Q: What is the target, and where does the binder sit on it?

A: It is a bacterial Lon proteolytic domain-containing protein. The site consists mainly of strands and neighboring loops, and a 63-residue minibinder lays two helices against it. Nothing here has been made or tested in a laboratory; structures and binding effects alike are computed.

Q: Here is the target sequence: MKEEGLMEVANPSEIFLAERPLDEPGSVVLPSVEGSRPILVEVQALVSPTNLGTARRTSIGADHQRLSLLCAILEKKAGVDMYGHDVFLNIAGGMRIDETALDLGVVCALISSLLNKPVPSDMAICGEVGLAGEVRAVGHIAVRIKEVERLGFSRILLPQGNRERVTEQVDIALLGISNIREIMDVVFT

And here is the starting binder, our first baseline: NPDDEDEEIRALSIEWRDFIETEIAHTEAQIRAVPPGSEEHKALMRRLNMLRHRYRQVERKLQ

A model of the two together, with the target as the first chain:
Amino acid sequence: MKEEGLMEVANPSEIFLAERPLDEPGSVVLPSVEGSRPILVEVQALVSPTNLGTARRTSIGADHQRLSLLCAILEKKAGVDMYGHDVFLNIAGGMRIDETALDLGVVCALISSLLNKPVPSDMAICGEVGLAGEVRAVGHIAVRIKEVERLGFSRILLPQGNRERVTEQVDIALLGISNIREIMDVVFT
Amino acid sequence: NPDDEDEEIRALSIEWRDFIETEIAHTEAQIRAVPPGSEEHKALMRRLNMLRHRYRQVERKLQ
């Protein structure tokens, strides 16, 4: 049987992104890295008020425990009401992402879904989120930025620690962030 | 176990579909309760379009 994905397509990122509708609340594009190979993936969050006991946390393609932890961080460190909501997270295209560089994108997708307000369609997001809500630098930042730029994005939200160390001239705006409390002003203004 | 993992992914995808379907029904009800042409109506229509798109995606995955 012929593999229809990678063997028939030059870059799977292009297929997922070409089918993505713009301005969808709860949708975030993030630059993932497997080994040294970059790929943009879409994260889809859907947040709905809980009607039945304990709020549910479900994910496809991402670690369930990590999702639950990020919801707790949002509640405790940013004052976002996650405990009153069921959360479903899907990594589109059957992708599985195991790195913590997805954290900031997931957090933004959750807030976007809760507010019913889209993340700007020209913005990709990556970064690790720590227990105090701090945004931590991630590896392979140059590779992630190049792939985001190559796929036509105008902006990338990334850890300030990574931004400060970028010396390469790029055609994409680098928006540095240090704490998840800054998300409202940087992403949703 | 790959077979167990595939079955778990399918079960989760069914849960995702069911979750989306419930949200579609909620959003349709909200749309009926607001004036057509209002900013709230426009925002709800965008949400509904997003939900329907995601529903089609998961349906293709489940065949």

Mutations are in the binder, and each variant is compared with the baseline, the best design so far. Take p.Glu23Asp, in the first helix. Glu23 rests against target Leu46 and Ser48 and hydrogen-bonds to the serine. Which way does the affinity move?

A: Sharply downward, by prediction. Asp23 still touches target Leu46 and bonds to Ser48, but no longer packs against that serine. Shorter reach may matter in this setting, though so small a change hardly explains the drop.

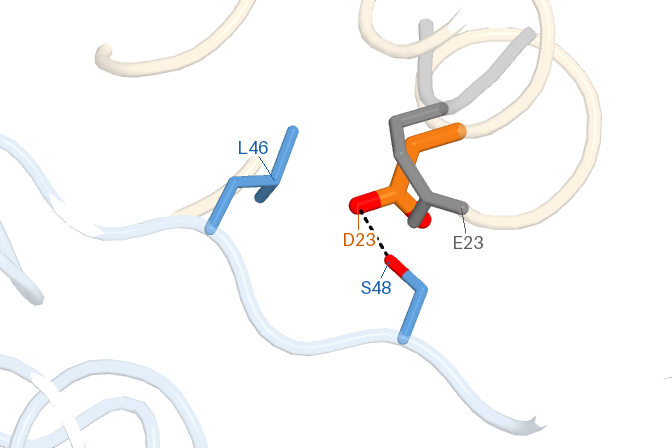
The p.Glu23Asp site, with the old side chain in gray, the new one in orange, and target Leu46 and Ser48 in blue. In every panel, a dashed line is a polar contact in that particular model; the text follows the consensus of the predictions, so the two can differ.

Q: Binder Phe19 lies against target Leu46, Ser48, Asp86 and Phe88, while Arg47, in the second helix, meets target Asn116. Is p.Phe19Leu/p.Arg47Lys an upgrade?

A: No, it's a predicted downgrade. Lys47 still meets target Asn116, but Leu19 keeps only target Phe88. Losing the broad ring may cost packing, although the lysine could also be responsible.

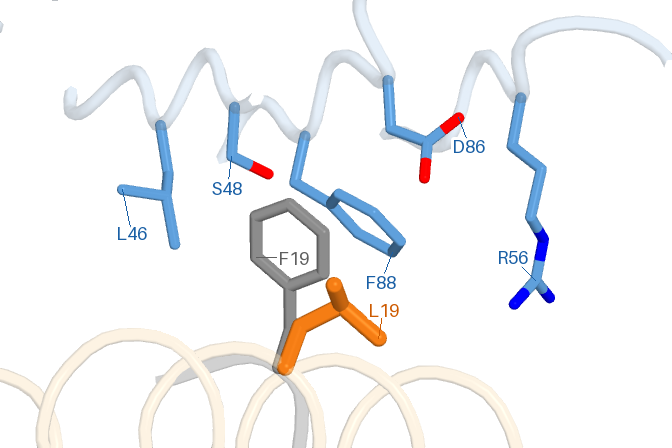
The p.Phe19Leu site with target Leu46, Ser48, Asp86 and Phe88.

Q: Binder Arg54 forms a salt bridge with target Glu24, touches Gln44, and bonds to the backbone of Pro25, Gly26 and Ala45. With p.Phe19His/p.Arg54Trp, would binding get stronger?

A: Yes, it is predicted to strengthen, and this becomes the baseline. Trp54 hydrogen-bonds to target Glu24 and lies against Gly26, Gln44 and Ala45, while His19 keeps target Leu46 and Phe88. Tryptophan offers a flat face plus a hydrogen-bond donor, which plausibly suits this meeting of loop and strand, but neither mutation is isolated.

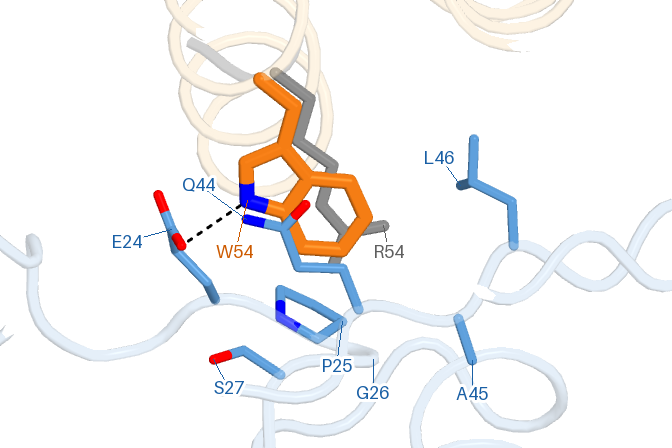
The p.Arg54Trp site with target Glu24, Gly26, Gln44 and Ala45.

Q: Binder Glu23 now just bonds to target Ser48, and binder Lys61 grazes target Ile60 and Gly94. What is your verdict on p.Glu23Arg/p.Lys61Thr: help, hindrance or neither?

A: A major hindrance, as modelled. Arg23 only brushes target Leu46 and Ser48, and Thr61 has no lasting contact, though binder Met50 gains target Pro25. Arginine's side chain cannot accept a hydrogen bond as a carboxylate does, which may explain the lost serine bond.

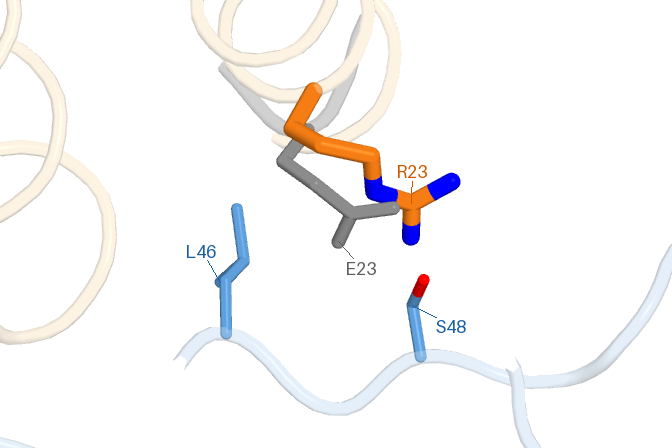
The p.Glu23Arg site with target Leu46 and Ser48.

Q: Binder Glu15 pairs with the charge of target Arg56 and leans on Phe88. If we introduce p.Glu15Gln/p.Glu23Asp, also shortening the partner of target Ser48, should we expect improvement?

A: No, expect a steep decline. No reliable pose emerges, so the new contacts are unknown. Neutral glutamine cannot form the salt bridge, but Asp23 has already fared badly alone, so the blame is uncertain.

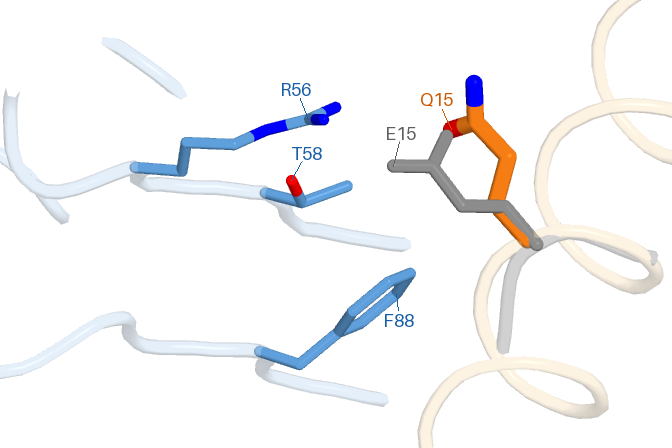
The p.Glu15Gln site, overlaid on the earlier pose, with target Arg56, Thr58 and Phe88.

Q: Binder Gln57 hydrogen-bonds to target Gln44, as Glu23 does to target Ser48. Is p.Glu23Asp/p.Gln57Thr likely to hurt the interaction?

A: Yes, it is predicted to hurt badly, and the binder cannot be placed with confidence. Threonine may be too short to reach target Gln44, and its branching suits helices poorly, but Asp23 again clouds the comparison.

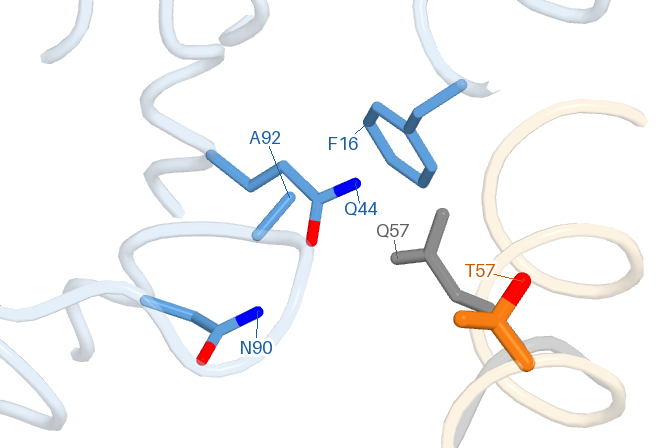
The p.Gln57Thr site, overlaid on the earlier pose, with target Phe16, Gln44, Asn90 and Ala92.

Q: Binder Leu12 sits on target Ile60, and binder Ala43 skims target Asn116. Where does affinity go with p.Leu12Gln/p.Ala43Gly?

A: Far downward, in the prediction. Gln12 still meets target Ile60, and the Gly43 backbone bonds to target Asn116, so the contacts alone don't explain it. Perhaps a polar amide makes a poor partner for isoleucine, or glycine loosens the second helix.

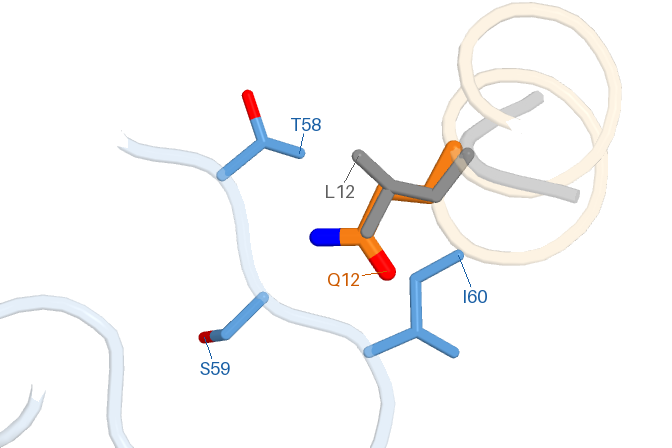
The p.Leu12Gln site with target Thr58, Ser59 and Ile60.

Q: Consider p.Glu15Arg/p.Ile20Leu/p.Arg46Gln. Glu15 engages target Arg56 and Phe88, Ile20 grazes target Leu46, and Arg46 rests on target Asp23. Is that an upgrade?

A: No, it's a large predicted downgrade, with no trustworthy pose. Arg15 would put a positive charge near target Arg56, so repulsion is plausible, though the other mutations may contribute.

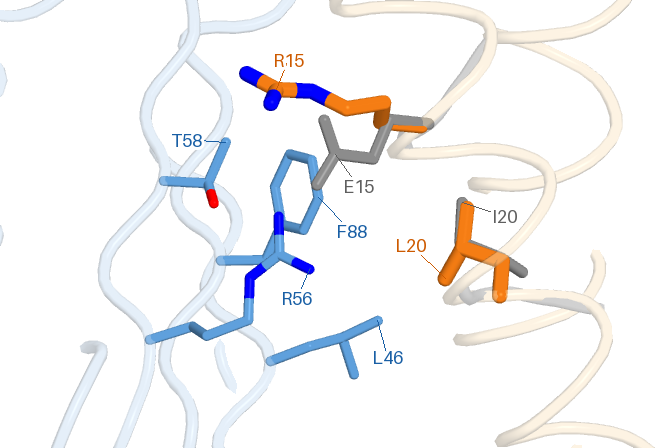
The p.Glu15Arg/p.Ile20Leu sites, overlaid on the earlier pose, with target Leu46, Arg56 and Phe88.

Q: Binder Trp16 covers target Leu46, Ile60, Phe88 and Asn90, and binder Trp54 engages target Glu24, Gly26, Gln44 and Ala45. Would p.Trp16Ser/p.Trp54Ser strengthen binding?

A: No, predicted binding weakens greatly, and the binder's position becomes uncertain. Serine is tiny beside tryptophan, so both helices probably lose much of their packing surface. The separate cost of each ring is unknown.

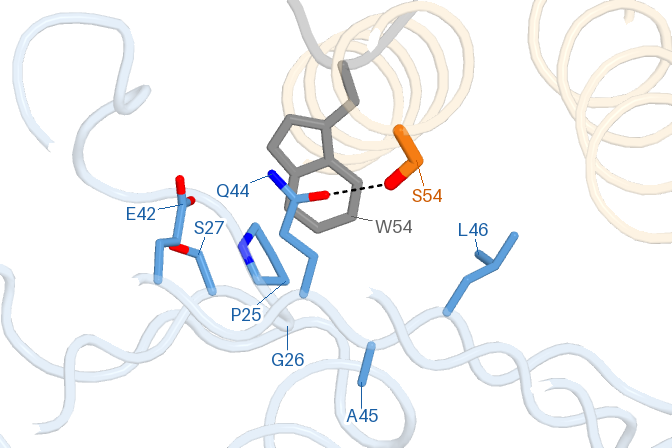
The p.Trp54Ser site with target Gly26, Ser27, Gln44 and Ala45.

Q: Binder Ser13 brushes target Ile60, Glu23 bonds to target Ser48, and binder His26 has no consistent partner. Is p.Ser13Asn/p.Glu23Asp/p.His26Trp a help, a hindrance or neither?

A: A predicted help, and all three mutations enter the baseline. Asn13 still only brushes target Ile60, Asp23 touches target Leu46 and bonds to Ser48, and Trp26 settles on target Pro49. Binder Arg47 also gains hydrogen bonds to target Asn116 and the backbone of Val47 and Ser113. Aromatic rings often stack well on proline, so the added contacts may offset Asp23's earlier cost, or aspartate may fit better in this company. No mutation can take sole credit.

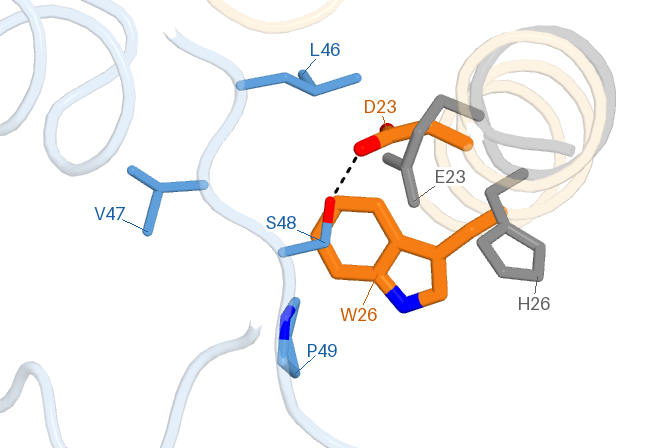
The p.Glu23Asp/p.His26Trp sites with target Leu46, Val47, Ser48 and Pro49.

Q: In this baseline, Glu15 just leans on target Phe88, while Ile20 and Ala43 graze target Leu46 and Asn116, respectively. Should we expect improvement from p.Glu15Ala/p.Ile20Leu/p.Ala43Met?

A: No, expect a decline. Ala15 and Leu20 keep those contacts, Met43 presses against target Asn116, and binder Arg46 picks up target Asp23. However, binder Trp26 leaves target Pro49, so a shift in fit may cost more than the new packing supplies.

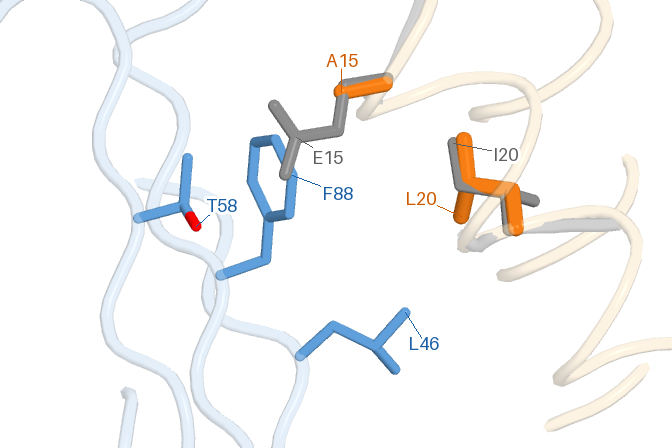
The p.Glu15Ala/p.Ile20Leu sites with target Leu46, Thr58 and Phe88.

Q: Binder Met50 lies along target Glu24 and Pro25. Is p.Glu15Met/p.Met50Leu/p.Gln57Thr, which also changes the partners of target Phe88 and Gln44, likely to hurt?

A: Yes, severe harm is predicted, without a dependable pose to inspect. Branched leucine may follow the target loop less well than flexible methionine, but losing the acid at binder position 15 or the amide at 57 could matter as much.

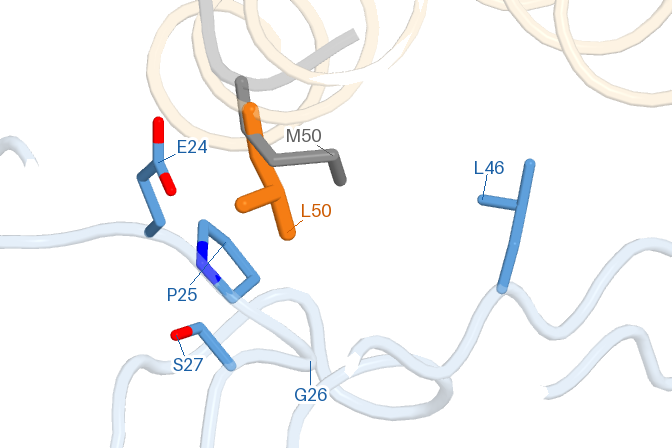
The p.Met50Leu site, overlaid on the earlier pose, with target Glu24, Pro25 and Gly26.

Q: Which way does affinity move with p.Leu12Ser/p.Glu15Asp/p.Met50Ile? Leu12 touches target Ile60, Glu15 target Phe88, and Met50 target Glu24 and Pro25.

A: Steeply downward, as computed, and the placement is unresolved. Each replacement has less reach and favors a helix less, so both packing and folding may suffer. Their individual effects cannot be separated.

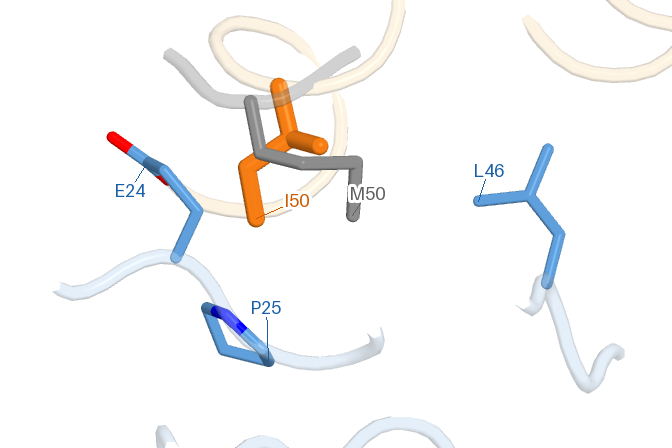
The p.Met50Ile site with target Glu24, Pro25 and Leu46.

Q: Binder Arg46 currently rests against target Pro25 and Pro118. Is p.Arg46Leu an upgrade?

A: Yes, it's a predicted upgrade, and it joins the baseline. The leucine meets the same prolines, and here the credit belongs to one mutation. Their nonpolar rings probably prefer a compact hydrocarbon to a long, charged side chain.

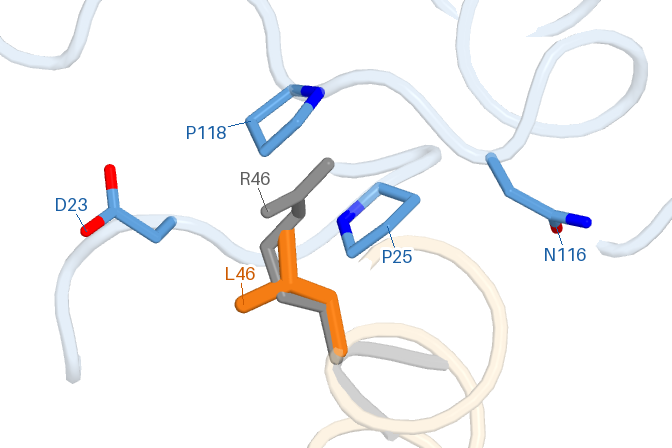
The p.Arg46Leu site with target Asp23, Pro25, Asn116 and Pro118.

Q: Would p.His19Ala/p.Leu46Arg/p.Arg47Lys strengthen binding? His19 touches target Leu46 and Phe88, binder Leu46 meets those prolines, and Arg47 bonds to target Val47, Ser113 and Asn116.

A: No, it is predicted to weaken greatly. Ala19 keeps only target Phe88, Arg46 just grazes target Asp23, and Lys47 touches target Asn116 without the hydrogen bonds. Binder Trp16 gains target Gln44, but binder Trp26, Leu51 and His53 lose their packing against target Pro49, Leu46 and Glu24, respectively. Undoing the favorable leucine probably contributes, alongside the lost ring and bonds.

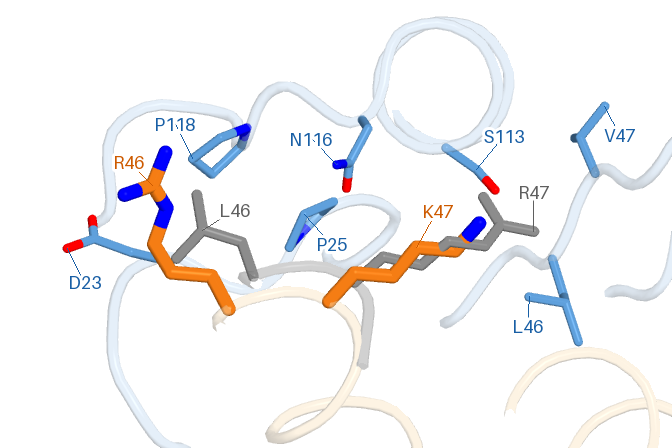
The p.Leu46Arg/p.Arg47Lys sites with target Asp23, Pro25, Val47, Ser113, Asn116 and Pro118.

Q: Binder Asp4, early in the first helix, has no stable contact with the target. What is your verdict on p.Asp4Pro?

A: Neither help nor hindrance, by prediction, so the baseline keeps Asp4. Pro4 finds no regular partner either. Proline is often tolerated near the start of a helix, which may be why little changes.

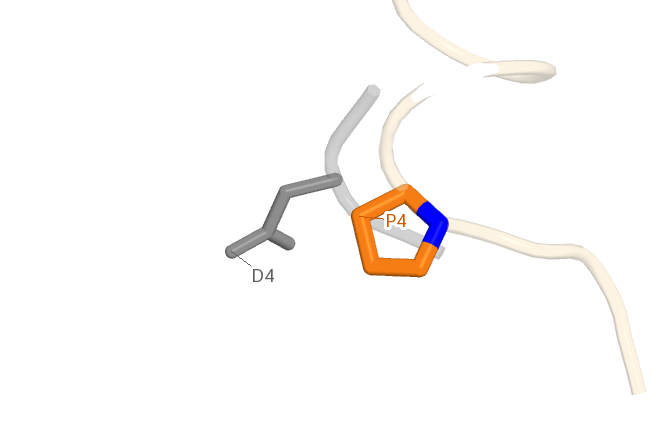
The p.Asp4Pro site, with no target residue near enough to draw.

Q: Binder Arg47 touches and bonds to target Asn116, and also bonds to the backbone of target Val47 and Ser113. If we introduce p.Arg47Leu, should the binder improve?

A: No, expect a large decline, with no convincing pose. Leucine's side chain cannot donate hydrogen bonds, so the loss of that network is the likely cause.

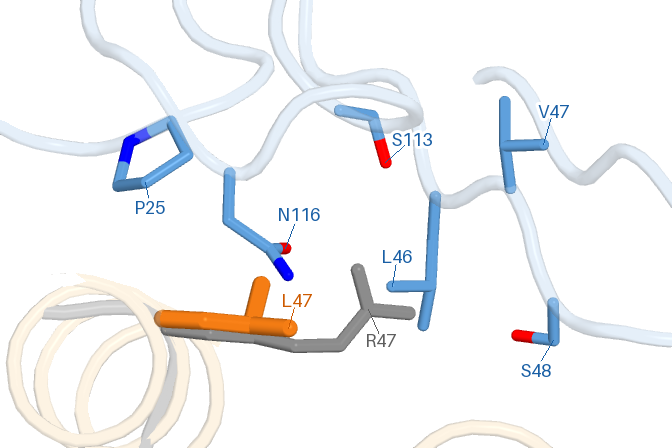
The p.Arg47Leu site, overlaid on the earlier pose, with target Val47, Ser113 and Asn116.

Q: Which design comes out best overall?

A: The one carrying p.Ser13Asn/p.Phe19His/p.Glu23Asp/p.His26Trp/p.Arg46Leu/p.Arg54Trp. It is predicted to bind far better than the start, with a confidently modelled interface. Its sequence is: NPDDEDEEIRALNIEWRDHIETDIAWTEAQIRAVPPGSEEHKALMLRLNMLRHWYRQVERKLQ

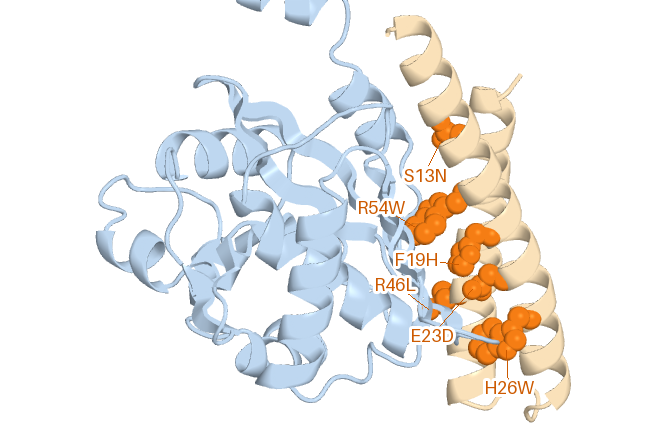
The whole final complex, with the target pale blue, the binder pale orange, and side chains that differ from the start as orange spheres.

Q: So what does this target want from a binder?

A: Along the first helix, the predictions favor nonpolar or aromatic surfaces: binder Leu12, Trp16 and His19 over the patch formed by target Leu46, Ile60 and Phe88, and Trp26 on target Pro49. They also favor acids at binder position 15, near target Arg56, and position 23, bonding to target Ser48. Aspartate at 23 comes out ahead only alongside binder Asn13 and Trp26.

On the second helix, the clearest evidence favors leucine at 46 against the target prolines and arginine at 47 to reach the target backbone. The best design also has binder Met50, His53 and Trp54 around target Glu24, Leu51 on target Leu46, and Gln57 bonding to target Gln44.

The predictions discourage replacing binder Arg47. Less certainly, because the mutations come in groups, they also discourage shrinking the binder's interface rings, making position 12 polar, putting positive charge at 15 or 23, placing glycine at 43, and using shorter, branched side chains at 50 or 57.